The surface covered by the binder is almost entirely helical, and it brings together a stretch near the N-terminus of the target and a longer one running to its C-terminus. The target is a prefoldin subunit from Selenastraceae, possibly a single domain of the protein, and the binder is a nanobody of 118 residues.

Target sequence: MAQPGPDKDTQTLLELRNKLEMSSSYLAMVQQQQRRNAVNTRRAQLTLDELQALPESAPMFKIVGKAYFFSPKPELVEGLSSDVQAGRDAAGELLKQHERAEKALRDVQTEITEVVKGSPAAAAAFQKALAGA

Starting nanobody: EVQLQESGGGLVQAGGSLRLSCAASGSISNALSLGWYRQAPGKQREVVAVILIGDVIYYVDSVKGRFTISRDNAKNTVYLQMNSLKPEDTAVYYCNVVRFGFGLVNEWGKGTLVTVSS

Computed backbone of the complex, before any changes:
């Protein structure tokens, strides 16, 4: 019978270190996406609020490259409203991704903690796996 | 980004004591690993003492019973109390933290020299 021992714990800890690294990176990426989405959605909402306060007769232009193009208020309002809704839908999906990423990270941390607490050899192996950078 | 600043190194006679401090520019309370390494001239850097996830403390065998690691999360500081120093403890001592960022982030201090004379 193969003996479970330091070699198995070392392989387990290397796998868990890799999962930890991947999970940490993914969580950070989701958080960055959440911040970008929130900024873009807020900008669209503020633009929409300002546009709707203007009279219907006000000439309205949008910048395309270096040029100004006349754009009817109803088309601008519809586009901005769609952008706000897309941002809200994305925020909902990103929140789900964030919650899943947090849980995955905590689960890996718990696994590592149990292995590390299990023996001085496991603690030494984990320390070496982290210091390999 | 966390910057680490070691202090407390110096010249001490064998049998003496020193206390090293490492001040971090940010929170260390959620570190995966936090502690001390040392490098003697011409040798590879080696672990001395670390506080691992779950508050598991690891010491290299050569310092067990002589060195004590501790931390103060409110001050973002980790300490190494070094007692019964021996000439073979002579090295540059480095503070290290491993924490989350984009992946795992490994931060090192610049080191503080400890010289133990006979």
């Amino acid at each position: 019978m193969a003996q479970p021992g330091p070699d198995k714990d070392t392989q387990t800890l290397l796998e868990l270190r890799n999962k930890l690294e991947m999970s940490s990176s993914y969580l950070a990426m989701v958080q960055q996406q959440q911040r970008r989405n929130a900024v873009n959605t807020r900008r669209a909402q503020l633009t929409l609020d300002e546009l709707q306060a203007l009279p219907e007769s006000a000439p309205m232009f949008k910048i395309v490259g270096k040029a100004y193009f006349f754009s009817p208020k109803p088309e601008l309002v519809e586009g901005l409203s769609s952008d706000v809704q897309a941002g809200r839908d994305a925020a909902g999906e990103l929140l789900k991704q964030h919650e899943r990423a947090e849980k995955a990270l905590r689960d890996v941390q718990t696994e590592i903690t149990e292995v590390v607490k299990g023996s001085p050899a496991a603690a030494a192996a984990f320390q070496k796996a982290l210091a390999g950078a | 980004e966390v910057q680490l600043q070691e202090s407390g190194g110096g010249l001490v006679q064998a049998g003496g004591s020193l206390r090293l401090s490492c001040a971090a520019s940010g929170s260390i309370s959620n570190a995966l690993s936090l502690g001390w390494y040392r490098q003697a001239p011409g040798k590879q850097r080696e672990v001395v003492a670390v506080i691992l996830i779950g508050d598991v403390i690891y010491y290299v065998d050569s310092v067990k019973g002589r060195f004590t690691i501790s931390r103060d999360n409110a001050k973002n500081t980790v300490y190494l109390q070094m007692n019964s120093l021996k000439p073979e403890d002579t090295a540059v001592y480095y503070c290290n933290v491993v924490r989350f960022g984009f992946g795992l982030v490994n931060e090192w201090g610049k080191g503080t020299l400890v010289t133990v004379s006979s």

Residues are numbered sequentially along each chain, without an antibody numbering scheme. All structures here are computed, and every effect described rests on a predicted interface score, with nothing measured. Each mutant is built from and compared with the template, meaning the best design up to that point.

At the outset, the nanobody's CDR3 lies along target residues L20 to A28 and also reaches L105, Q109, L130 and A133. CDR2 covers target residues from Q109 to Q127, CDR1 touches target L20, and the framework residues Y37 and V47 meet target Q127.

The first mutant, L104N, is far inferior by the score. In the template, L104 of CDR3 packs against target L20 and E21, whereas the mutant cannot be placed on the target with confidence. Asparagine is close to leucine in size but polar, so the likely cost is the loss of a hydrophobic partner for target L20.

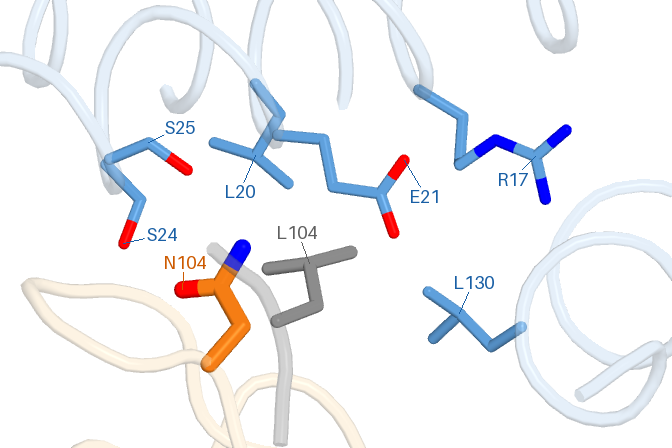
L104N laid onto the template's pose near target L20 and E21, with the old side chain in gray, the new one in orange and target residues in blue. In every panel, a dashed line is a polar contact in that particular model; the description keeps to bonds found in a majority of the models.

F102R+L104G is predicted to diminish binding greatly. The nanobody's F102 rests on target A28, and its L104 on target L20 and E21; with both replaced, no reliable arrangement emerges. A charged side chain supplants an aromatic ring while the leucine side chain disappears altogether, and either change could be responsible.

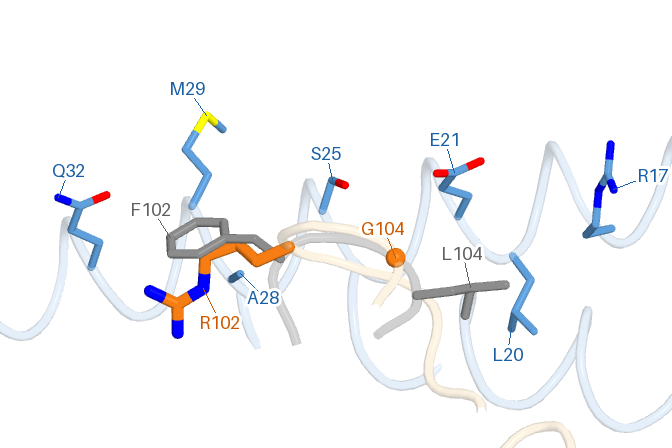
F102R+L104G beside target L20, E21, A28 and their neighbours.

With I53S+L104Y, the modelled interaction gets weaker. I53 of CDR2 normally lies against target Q109 and F126, and serine offers much less nonpolar surface there, while tyrosine may fit poorly where leucine meets target L20 and E21. The mutant's position is uncertain, and the two effects cannot be separated.

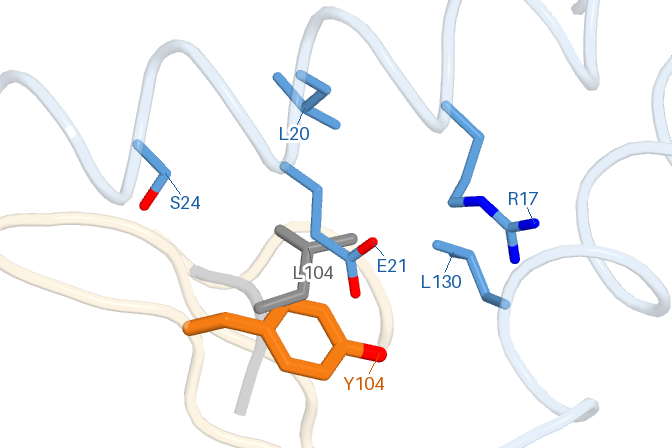
L104Y superimposed on the template's pose, near target R17, L20 and E21.

Predicted binding is weaker for G103Y. The template's G103 hydrogen-bonds through its backbone to target S24 and S25, which brings CDR3 close to the helix. The mutant has no dependable pose, but a bulky ring could plausibly hinder that approach or alter the shape of the loop.

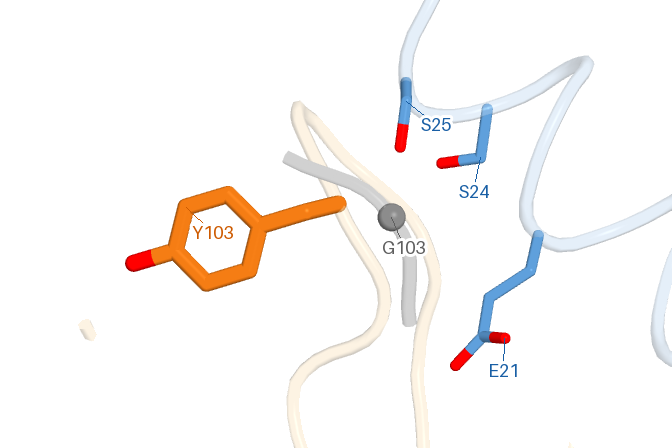
G103Y overlaid on the template's pose, with target E21, S24 and S25.

S33L+G103Y scores about the same as the template, which is retained. S33 of CDR1 only grazes target L130, whereas leucine packs against both Q127 and L130. Nearby, the nanobody's N106 gains a hydrogen bond to the backbone of target L130, and its W108 meets target A131. Y103 has no consistent contact in place of the glycine's hydrogen bonds, and the nanobody's L104 leaves target L20. Since G103Y alone is unfavorable, S33L appears to compensate by improving packing on the C-terminal stretch.

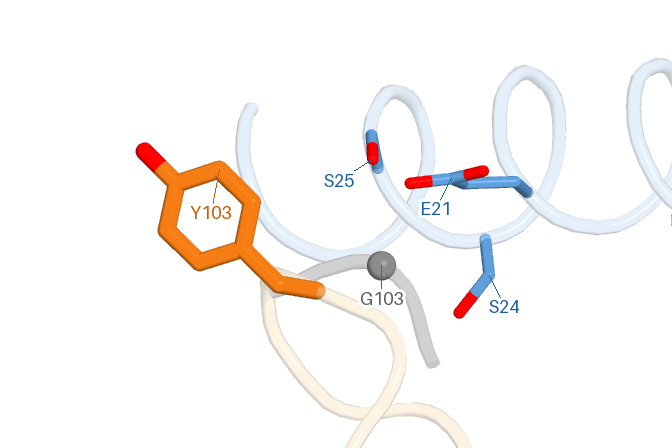
The G103Y mutation of this double mutant, beside target E21, S24 and S25.

V56M is superior by the score and becomes the template. In CDR2, valine touches target V116 and K117, while methionine is seen against V116 in this model. Elsewhere, the nanobody's I53 gains target I112 and its N106 hydrogen-bonds to the backbone of target A131, although its L52 loses target A123 and Q127. The contacts at position 56 do not themselves explain the gain; the longer, flexible side chain may let CDR2 settle differently on the helix.

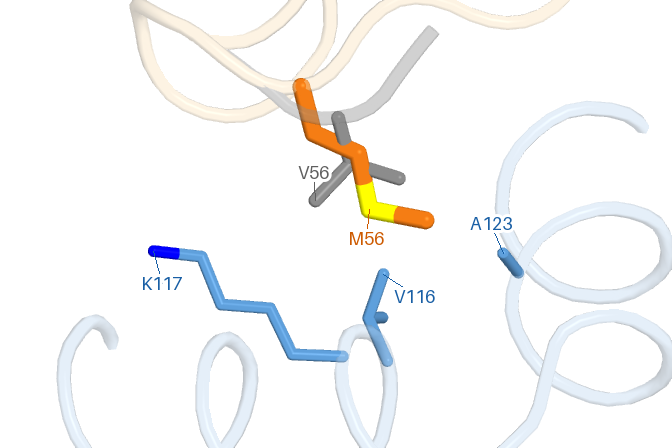
V56M with target V116, K117 and A123.

On this template, G103P makes the modelled interaction much weaker. The glycine's backbone bonds to target S24 and S25 give way to a complex that cannot be modelled confidently. Proline lacks an amide hydrogen and restricts the backbone, so, like tyrosine, it probably disturbs a close fit that glycine allows.

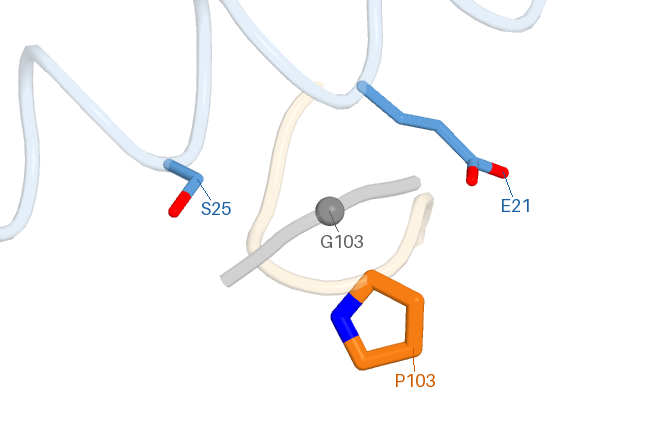
G103P next to target E21 and S25.

L104Y, now on its own, is predicted to diminish binding sharply. The leucine here packs against target R17, L20 and E21, and the tyrosine mutant finds no well-defined position. Taken with the asparagine and glycine mutants, this suggests that the site needs a nonpolar side chain of about leucine's size and shape, and that added bulk is no substitute.

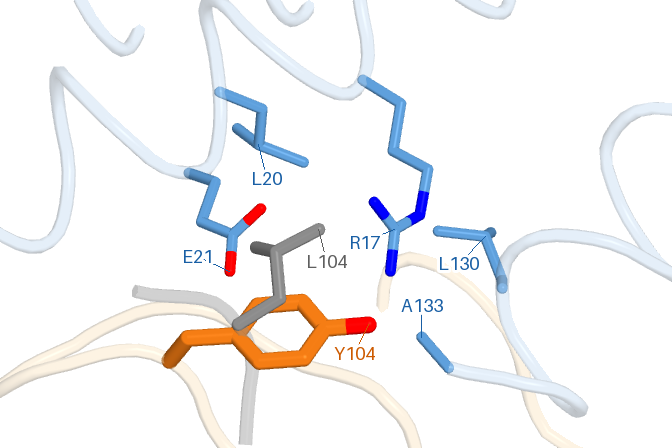
L104Y among target R17, L20, E21, L130 and A133.

L32I+S33M is predicted to boost binding, and both mutations pass into the template alongside V56M. In CDR1, isoleucine keeps the leucine's contacts with target L20 and L130 and adds Q109. Methionine replaces the serine's marginal contact with packing against target Q127, L130 and A131. The nanobody's F102 also gains target Q32, while its V50 and L52 lose target Q127 and F126, respectively. The filling of position 33 recalls S33L, although neither mutation can be credited alone.

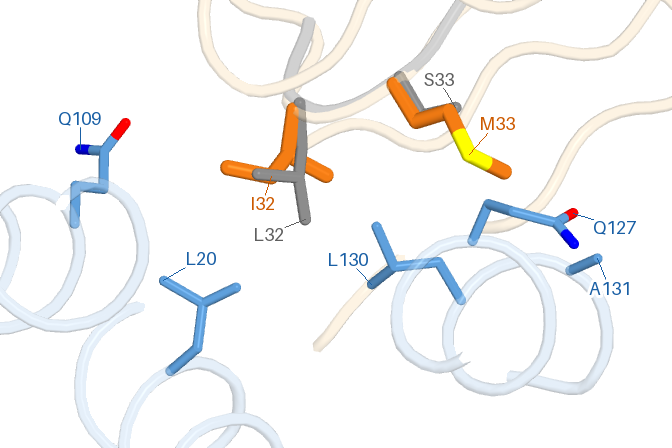
L32I+S33M against target L20, Q109, Q127, L130 and A131.

M33S+N96D is inferior to the new template by the score. Restoring serine reduces the packing on target Q127, L130 and A131 to a light touch on L130, and the nanobody's N106 loses its hydrogen bond to the L130 backbone. Position 96 in CDR3 has no persistent target contact as either asparagine or aspartate. The lost methionine packing is the more direct explanation, but an indirect effect of the new charge remains possible.

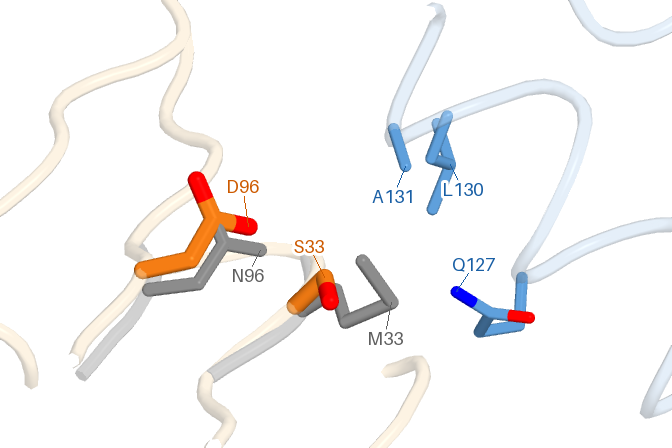
M33S+N96D, shown with target Q127, L130 and A131.

For I32T, predicted binding is far weaker. The template's I32 spans both stretches of the target by touching L20, Q109 and L130, and the mutant is not docked with any certainty. Threonine retains the β-branch but is smaller and carries a hydroxyl, which probably suits the two target leucines less well than either leucine or isoleucine does.

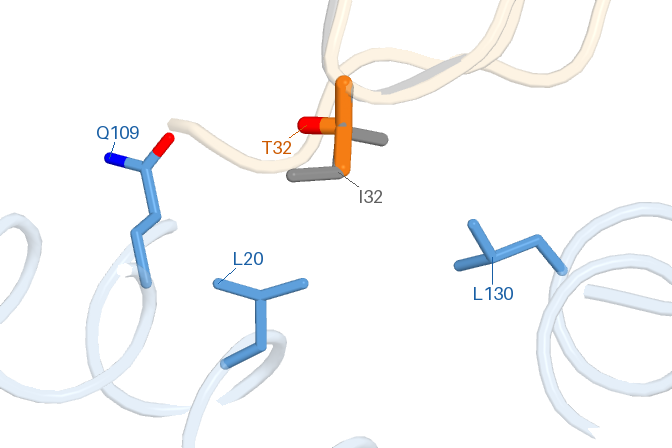
I32T placed on the template's pose, with target L20, Q109 and L130.

The modelled interaction also gets much weaker with F102I. By this stage the nanobody's F102 lies across target A28, M29 and Q32, while the isoleucine mutant yields no trustworthy pose. Both residues are hydrophobic, so the difference probably lies in shape: a broad ring can cover helical surface that a shorter, branched side chain cannot.

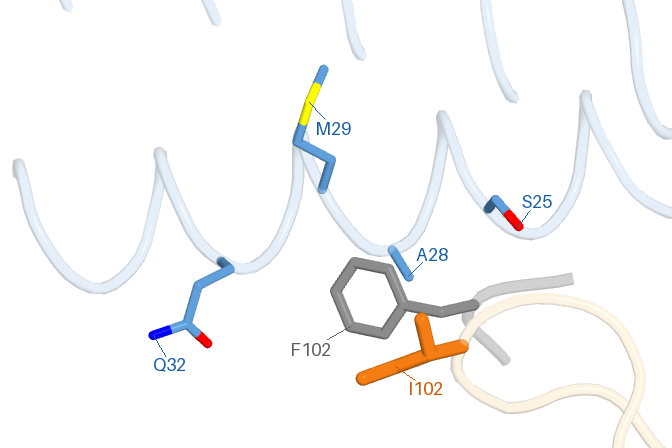
F102I near target S25, A28, M29 and Q32.

F100L leaves predicted binding essentially unchanged and is not carried forward. F100 of CDR3 packs against target L20, S24, L105 and Q109, and leucine keeps all of these except Q109. The nanobody's I53 and M56 lose target I112 and T113, respectively, with little net effect. Nonpolar packing seems sufficient at position 100, even without a ring.

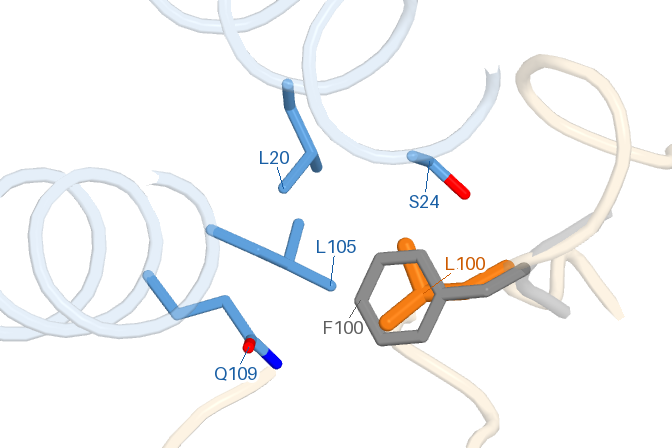
F100L with target L20, S24, L105 and Q109.

G101A+G103V is markedly inferior by the score. In the template, both glycines hydrogen-bond through the backbone to target S24, and G103 also bonds to S25. The mutant's placement is unresolved. Added side chains may crowd the helix or disfavor the turn in CDR3, though the pair does not reveal whether alanine alone would be tolerated.

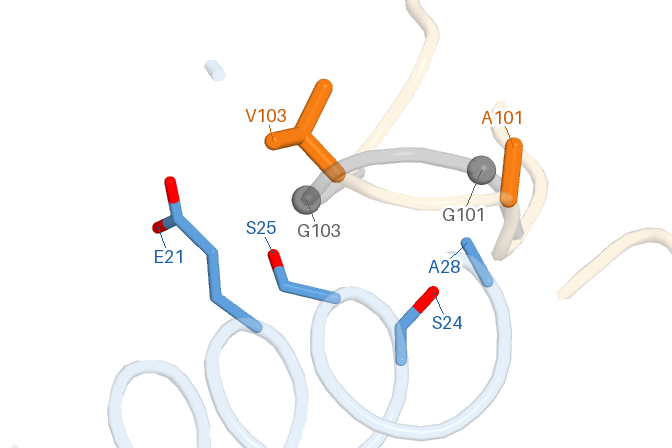
G101A+G103V mapped onto the template's pose, beside target E21, S24, S25 and A28.

F102Y+G103N is predicted to diminish binding severely. It adds a hydroxyl to the ring that covers target A28, M29 and Q32, and a polar side chain to the glycine that bonds to target S24 and S25. No convincing pose results. The other mutants at position 103 make the loss of glycine a plausible cause, but the tyrosine may also contribute.

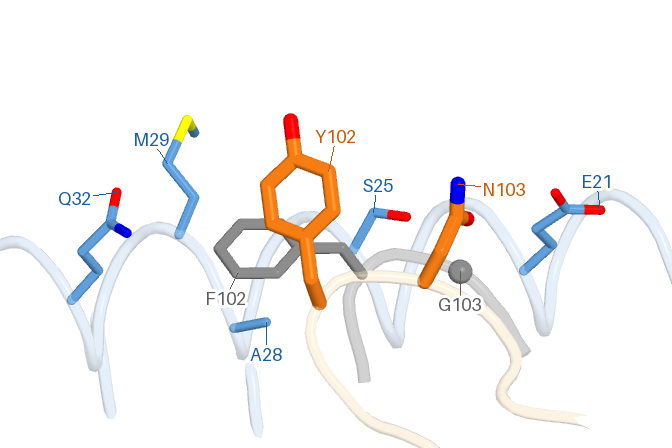
F102Y+G103N set onto the template's pose, near target S25, A28, M29 and Q32.

The best design overall is therefore the starting nanobody with L32I+S33M+V56M. It is far superior to the start by the score, although its interface is predicted with only moderate confidence.

Final nanobody: EVQLQESGGGLVQAGGSLRLSCAASGSISNAIMLGWYRQAPGKQREVVAVILIGDMIYYVDSVKGRFTISRDNAKNTVYLQMNSLKPEDTAVYYCNVVRFGFGLVNEWGKGTLVTVSS

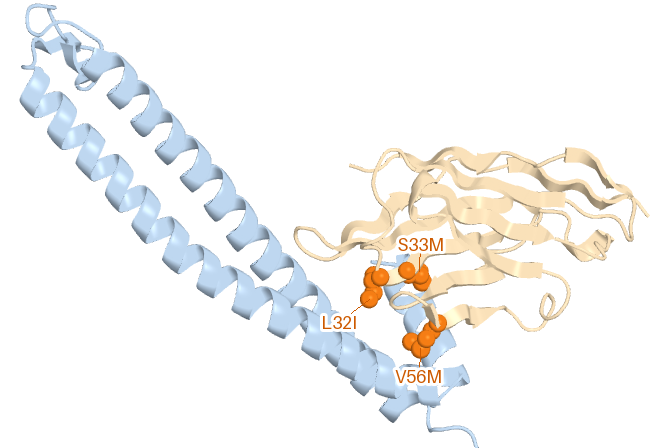
The whole final complex, with the target in pale blue, the nanobody in pale orange and the side chains that differ from the start as orange spheres.

On the target's N-terminal stretch, the predictions favor a closely fitted CDR3. The nanobody's G101 and G103 make backbone hydrogen bonds to the target's S24 and S25 patch, its F102 covers target A28, M29 and Q32, and its L104 packs against target L20 and E21. Position 100 accepts either phenylalanine or leucine against target L20 and L105.

Toward the target's C-terminus, the predictions favor substantial nonpolar side chains on the nanobody: isoleucine at 32 bridging target L20 and L130, methionine at 33 over target Q127, L130 and A131, and methionine at 56 by target V116. The nanobody's Y37 and N106 add hydrogen bonds to target Q127 and the terminal backbone, respectively, though neither is tested by mutation. The changes the predictions argue against are replacing the glycine at 103, exchanging the ring at 102 for isoleucine, putting asparagine or tyrosine at 104, and placing a small polar residue at 32 or, probably, at 33.